Substitutions in a nanobody against a Haloprofundus DUF2171 protein

The target, a DUF2171 domain-containing protein from Haloprofundus: MASQLSEDDVDKPVYDDDGNEVGTVDEVTDEGFYLRFGEGVQVTWSGADEERYPIGSGSVADVTADRVTLEGDFEG

The starting binder, a nanobody: QVQLVETGGGLVQPGGSLRLSCTASGFTFSKSFMNWVRQAPGKGLEWLSGINKNGSTTYYADSVKGRFTISRDNAKNTLYLQMNSLQPDDTAVYFCAKSSFVQDFSGRPVNIIHYWGQGTQVTVSS

The site is mostly β-strand and loop, and the binder meets it chiefly through CDR3, its third binding loop. Binder Asn111 and Ile113 form backbone hydrogen bonds with target Thr44 and Gln42, while binder Phe105 lies on a patch including target Tyr34, Pro54 and Ile55. Several binder side chains gather around target Trp45, and binder Lys98 forms salt bridges with target Asp16 and Asp18.

Numbering is sequential along each chain, with no antibody scheme applied. All structures and binding effects here, however plausible, are computed rather than measured. Each variant is compared with the current lead, initially the starting binder.

What does R108Y, in CDR3, do to binding? It is predicted to be neutral. Binder Arg108 only grazes target Tyr53, and tyrosine finds no lasting partner, so the charge seems to contribute little. The current lead stays.

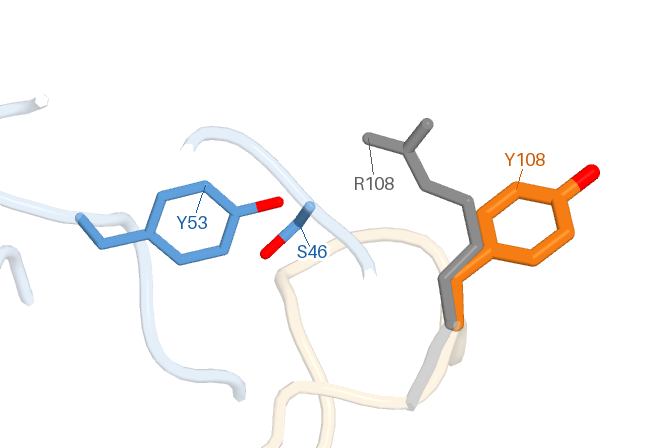
R108Y near target Ser46 and Tyr53, with the old side chain gray, the new one orange and target residues blue. Here and below, any dashes link polar atoms that lie close in one sampled model; the text counts only contacts that most of the models share.

How does I112N, further along CDR3, fare? Computed binding goes down, and the substitution is dropped. Binder Ile112 lightly touches a largely nonpolar patch including target Leu35, Val41, Val43 and Ile55. The variant cannot be placed reliably on the target, so it is only an inference that a polar amide suits this patch poorly.

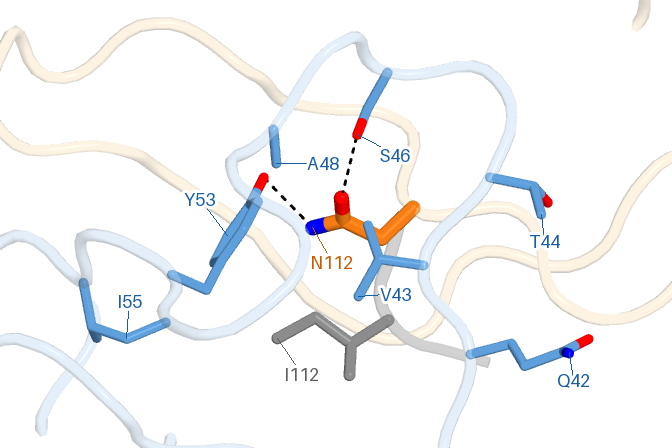
I112N with target residues including Val43, Tyr53 and Ile55.

What follows from R108T, which brings in a short, branched side chain? Predicted affinity is about the same, and the current lead stands. Threonine gives up arginine's slight touch on target Tyr53. Elsewhere, binder Lys53 gains a salt bridge to target Asp73, while the losses include binder Tyr59's contact with target Trp45. These shifts may offset one another.

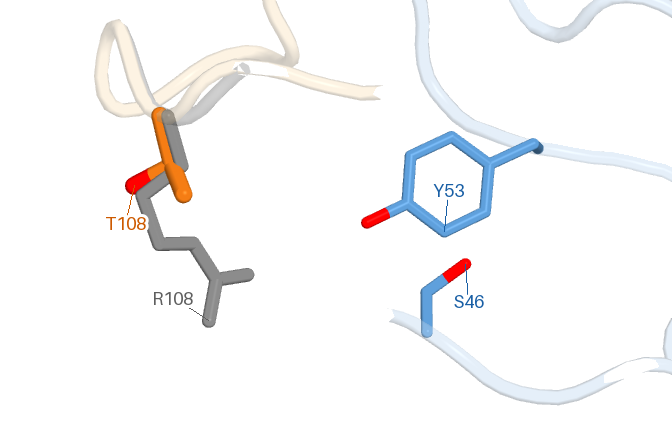
R108T beside target Ser46 and Tyr53.

Does K53R, an exchange of positive residues in CDR2, matter? It is predicted to be neutral and is not kept. Binder Lys53 rests against target Asp73 and shares a backbone-mediated hydrogen bond with it, whereas arginine forms a salt bridge with target Asp17. Some CDR3 hydrogen bonds also disappear, and the new charge pair may make up for them.

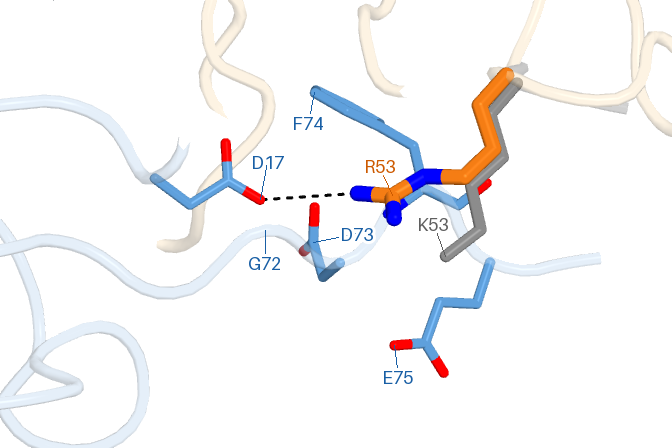
K53R with target Asp17 and the stretch from Gly72 to Glu75.

What happens when R108L makes this CDR3 position hydrophobic? Computed binding holds level, leaving the current lead in place. Leucine loses the marginal contact with target Tyr53 and settles against nothing else, so it presumably has little chance to bury its nonpolar surface.

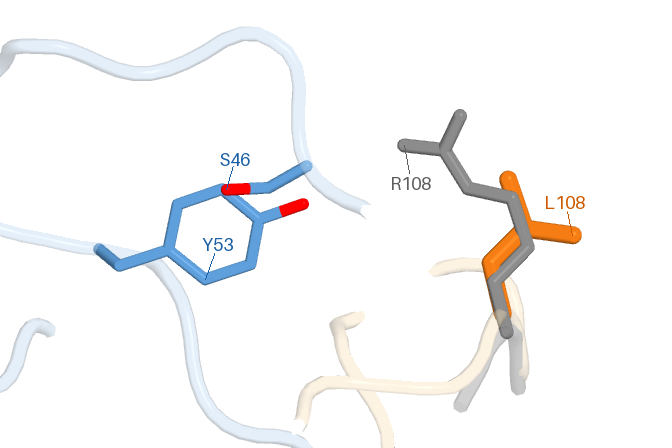
R108L near target Ser46 and Tyr53.

How does F101H, which puts a polar ring in CDR3, compare? Predicted affinity is essentially unchanged, and phenylalanine stays. Histidine preserves the contact with target Trp45 and the backbone hydrogen bonds to target Gly72 and Phe74. It trades packing against target Phe74 for contact with Glu75 and a hydrogen bond to Asp73, apparently an even exchange.

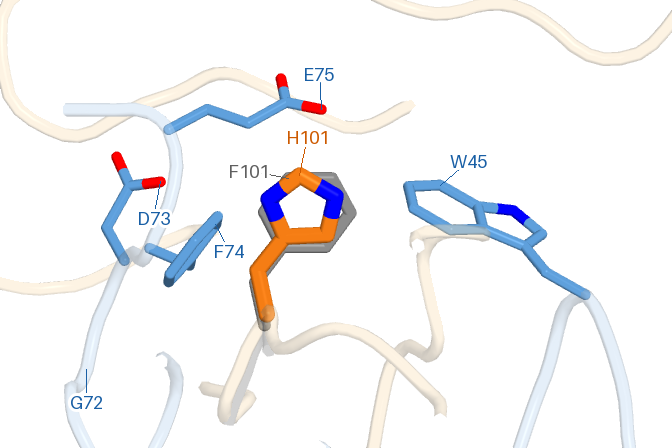
F101H among target Trp45, Asp73, Phe74 and Glu75.

What is the effect of N111Y, in CDR3? It is predicted to be neutral and is not carried forward. Tyrosine keeps the backbone pairing and packing with target Thr44, but lacks asparagine's side-chain hydrogen bond there and its contact with target Trp45. Binder Phe101 loses contacts too. The larger ring may compensate, though the contacts do not establish this.

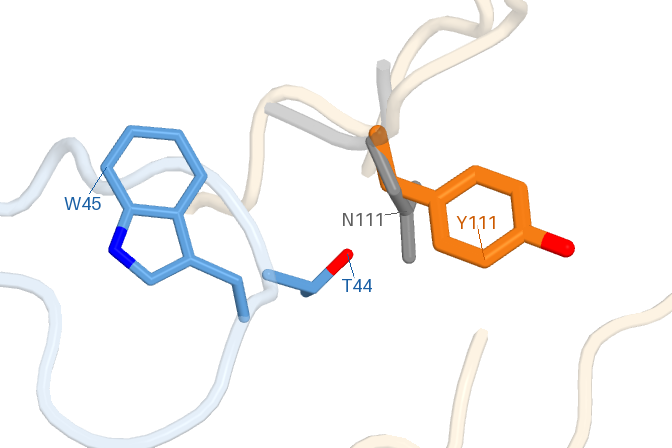
N111Y beside target Thr44 and Trp45.

What comes of I112T, which retains a β-branched side chain in CDR3? It is computed to be unfavorable, so isoleucine remains. No dependable bound arrangement emerges to compare with isoleucine's light contacts around target Val41 and Val43. Threonine and asparagine are both smaller and more polar than isoleucine, which suggests that nonpolar bulk matters here.

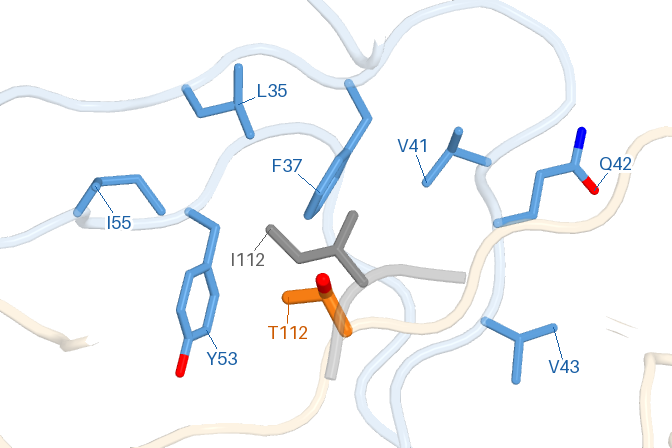
I112T with target residues including Leu35, Phe37, Val41 and Val43.

How does the binder respond to R108S? Computed binding is about the same, and the current lead is retained. The small serine has no persistent contact where arginine brushed target Tyr53. Since aromatic, aliphatic and polar replacements behave alike, this CDR3 position probably lies at the fringe of the interface.

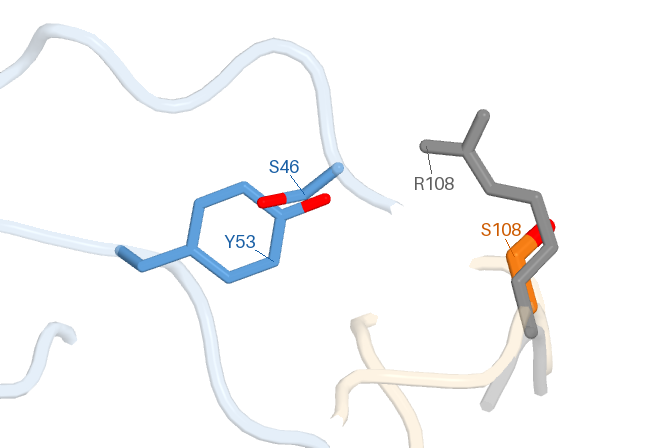
R108S alongside target Ser46 and Tyr53.

What does P109V do at the next CDR3 position? Predicted affinity is lower, and the variant is set aside. Binder Pro109 sits against target Trp45, but the valine variant's placement is too uncertain to describe. Proline's ring restricts the backbone, so it may support a loop shape that valine, though also nonpolar, does not.

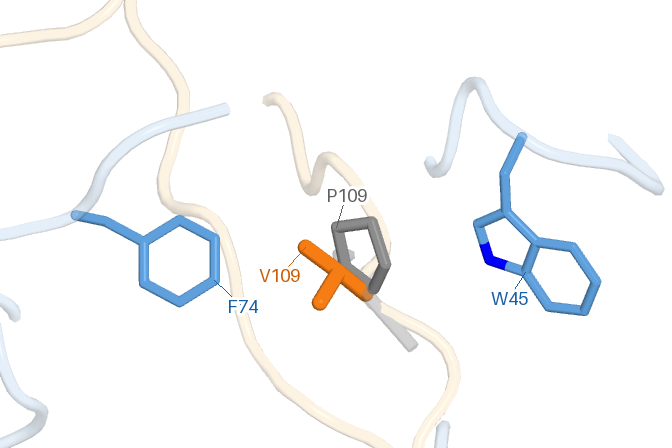
P109V with target Trp45 and Phe74.

What is the result of S100L, early in CDR3? Computed binding goes up sharply, and this variant becomes the current lead. Binder Ser100 scarcely reaches target Asp16 and Gly72, whereas leucine packs against both and also against target Val22 and Leu70. Filling a partly hydrophobic space is the likely benefit. It appears to outweigh losses elsewhere, including binder Lys98's salt bridge to target Asp18.

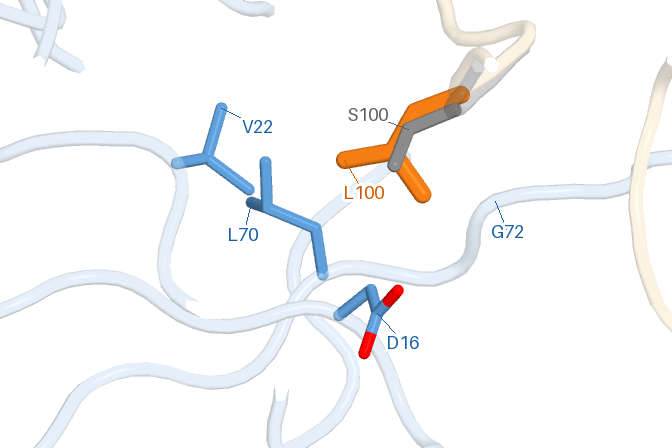
S100L among target Asp16, Val22, Leu70 and Gly72.

How does N111L perform in the CDR3 that now carries Leu100? It is predicted to be deleterious and is dropped. Leucine keeps the backbone pairing with target Thr44 but loses asparagine's other hydrogen bonds to it, along with the contact with target Trp45. Lost hydrogen bonding may contribute, but is unlikely to be the whole reason, since tyrosine also gives up the side-chain bond and is tolerated in the starting binder.

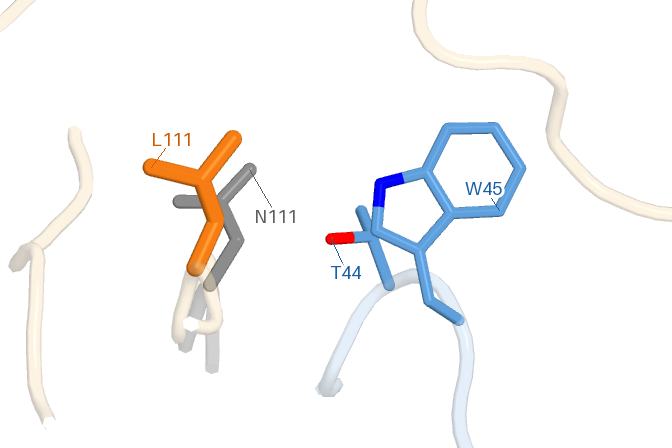
N111L next to target Thr44 and Trp45.

Does Q103I, also in CDR3, make a difference? Predicted affinity stays about level, so glutamine is retained. Both residues hydrogen-bond to target Gly56 and Ser59, and isoleucine adds a contact with target Gly58. These bonds involve backbone atoms, which may explain why the amide side chain is dispensable.

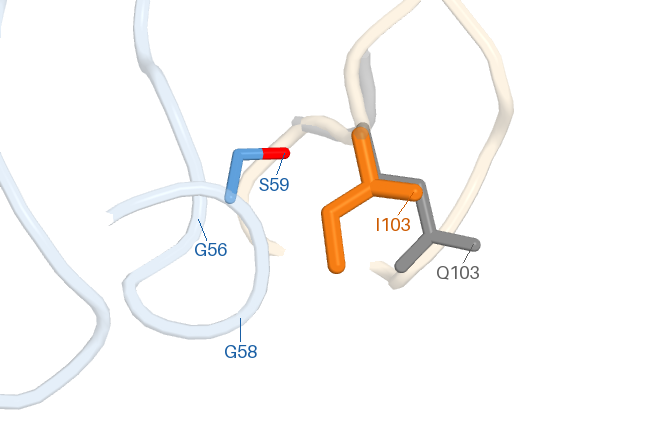
Q103I with target Gly56, Gly58 and Ser59.

What happens when F101L removes an aromatic ring from CDR3? The substitution is computed to be favorable and joins S100L in the current lead. Like phenylalanine, leucine lies against target Trp45 and Phe74 and pairs with the backbone of target Gly72. It adds a backbone hydrogen bond to target Phe74. A smaller side chain that remains nonpolar, unlike histidine, may fit more easily beside the two target rings.

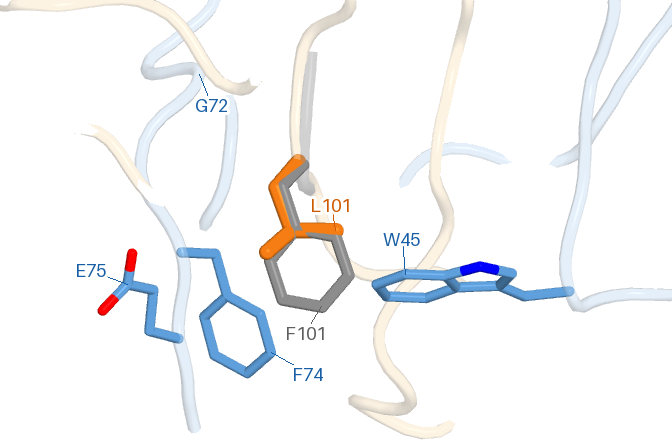
F101L among target Trp45, Gly72, Phe74 and Glu75.

How does F27N, in CDR1, turn out? It is predicted to be neutral and is not adopted. Binder Phe27 only skims target Asp18 and Asn20, and asparagine makes no stable contact. Elsewhere, binder Lys98 regains its salt bridge to target Asp18 while binder Leu101 loses its backbone hydrogen bonds, changes that may balance.

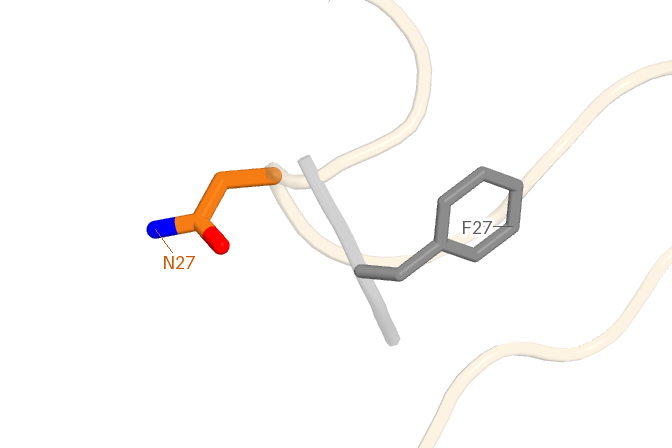
F27N, with the old binder laid onto the new pose and no target residue near enough to draw.

What does N111L do with both Leu100 and Leu101 in the binder? Predicted affinity is much lower, and asparagine stays. Every hydrogen bond from this position to target Thr44 disappears, including the backbone pairing, leaving only a faint touch on target Trp45. The larger penalty may reflect this part of CDR3 loosening from the target strand.

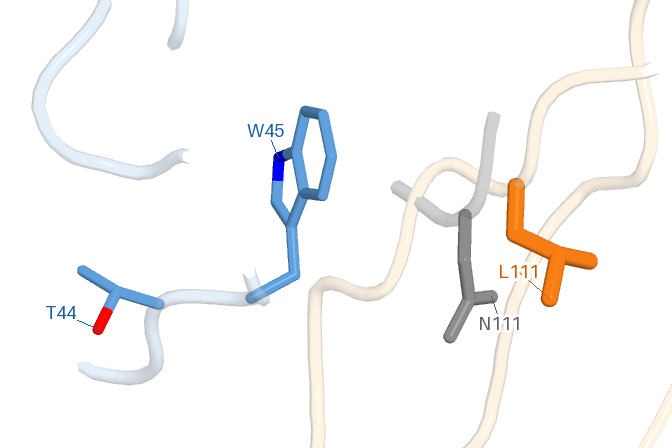
N111L with target Thr44 and Trp45.

What follows when D104L removes a negative charge from CDR3? Computed binding goes down, so the current lead stands. Binder Asp104 makes only glancing contact with the target stretch from Tyr53 to Gly56, while leucine packs against target Tyr53 and Pro54. Binder Val110 loses its own contact with target Tyr53, so leucine may displace a neighbor, but the contacts do not clearly explain the result.

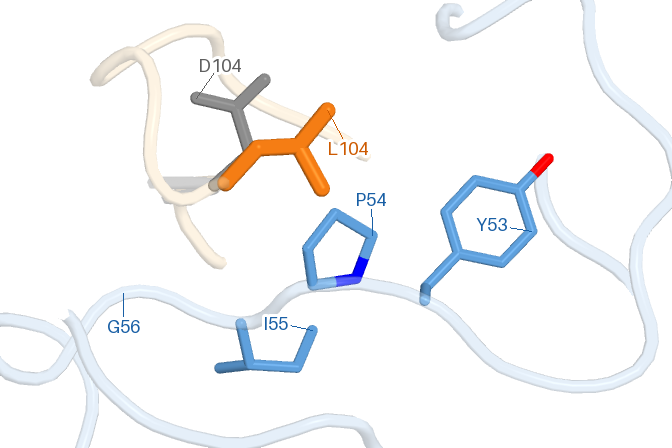
D104L along target Tyr53, Pro54, Ile55 and Gly56.

How does Y115K, at the base of CDR3, fare? It is predicted to be beneficial and enters the current lead. Tyrosine and lysine both rest against target Asn20, so the local contact does not explain the gain. Elsewhere, binder Phe27 and Lys98 engage target Asp18, while binder Leu101 loses its backbone hydrogen bonds. Added positive charge may suit this acidic part of the target, although the new lysine forms no salt bridge itself.

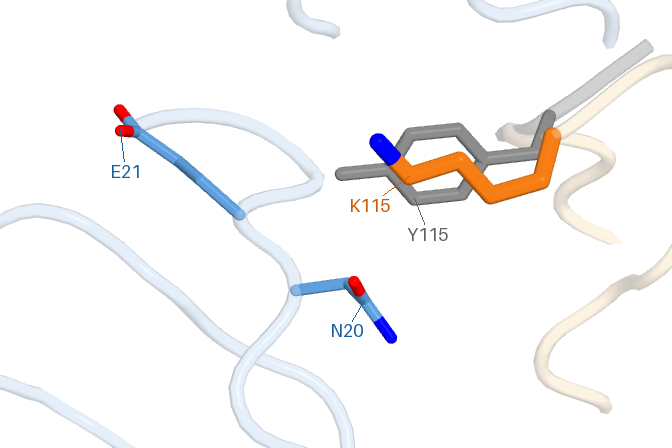
Y115K beside target Asn20 and Glu21.

The best design overall carries S100L, F101L and Y115K, and its predicted affinity is much higher than that of the starting binder. Its interface is modelled with confidence.

Its sequence is: QVQLVETGGGLVQPGGSLRLSCTASGFTFSKSFMNWVRQAPGKGLEWLSGINKNGSTTYYADSVKGRFTISRDNAKNTLYLQMNSLQPDDTAVYFCAKSLLVQDFSGRPVNIIHKWGQGTQVTVSS

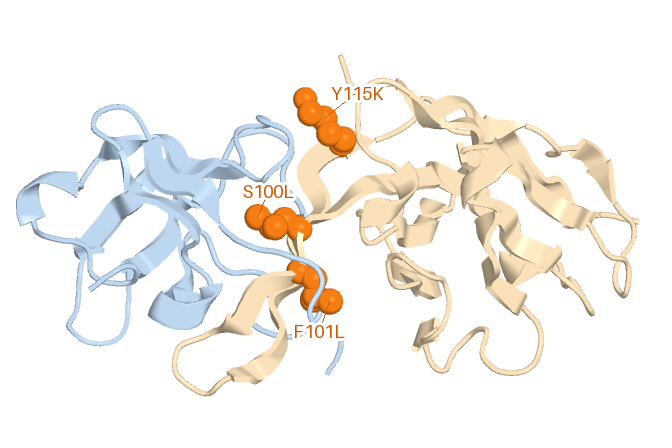
The whole final complex, with the target pale blue, the binder pale orange and the side chains changed by S100L, F101L and Y115K as orange spheres.

Against this target, the predictions favor a CDR3 that combines nonpolar packing with backbone pairing. The largest gain comes from leucine at binder position 100, reaching target Val22 and Leu70. Leucine is also preferred at binder position 101, beside target Trp45, and lysine at 115, beside target Asn20. Binder Gln103, Asn111 and Ile113 supply the backbone pairing. Binder Phe105 provides broad aromatic contact and Lys98 pairs with the target's aspartates, though no variant tests either.

The predictions also favor keeping the binder's aspartate at 104, proline at 109, asparagine at 111 and nonpolar isoleucine at 112, while positions 27, 53, 103 and 108 tolerate the replacements tried. The choices to avoid are small polar residues at 112, valine at 109, and leucine at 104 or 111. Added hydrophobic bulk appears most useful where it fills unused space and leaves the pairing with the target's strands intact.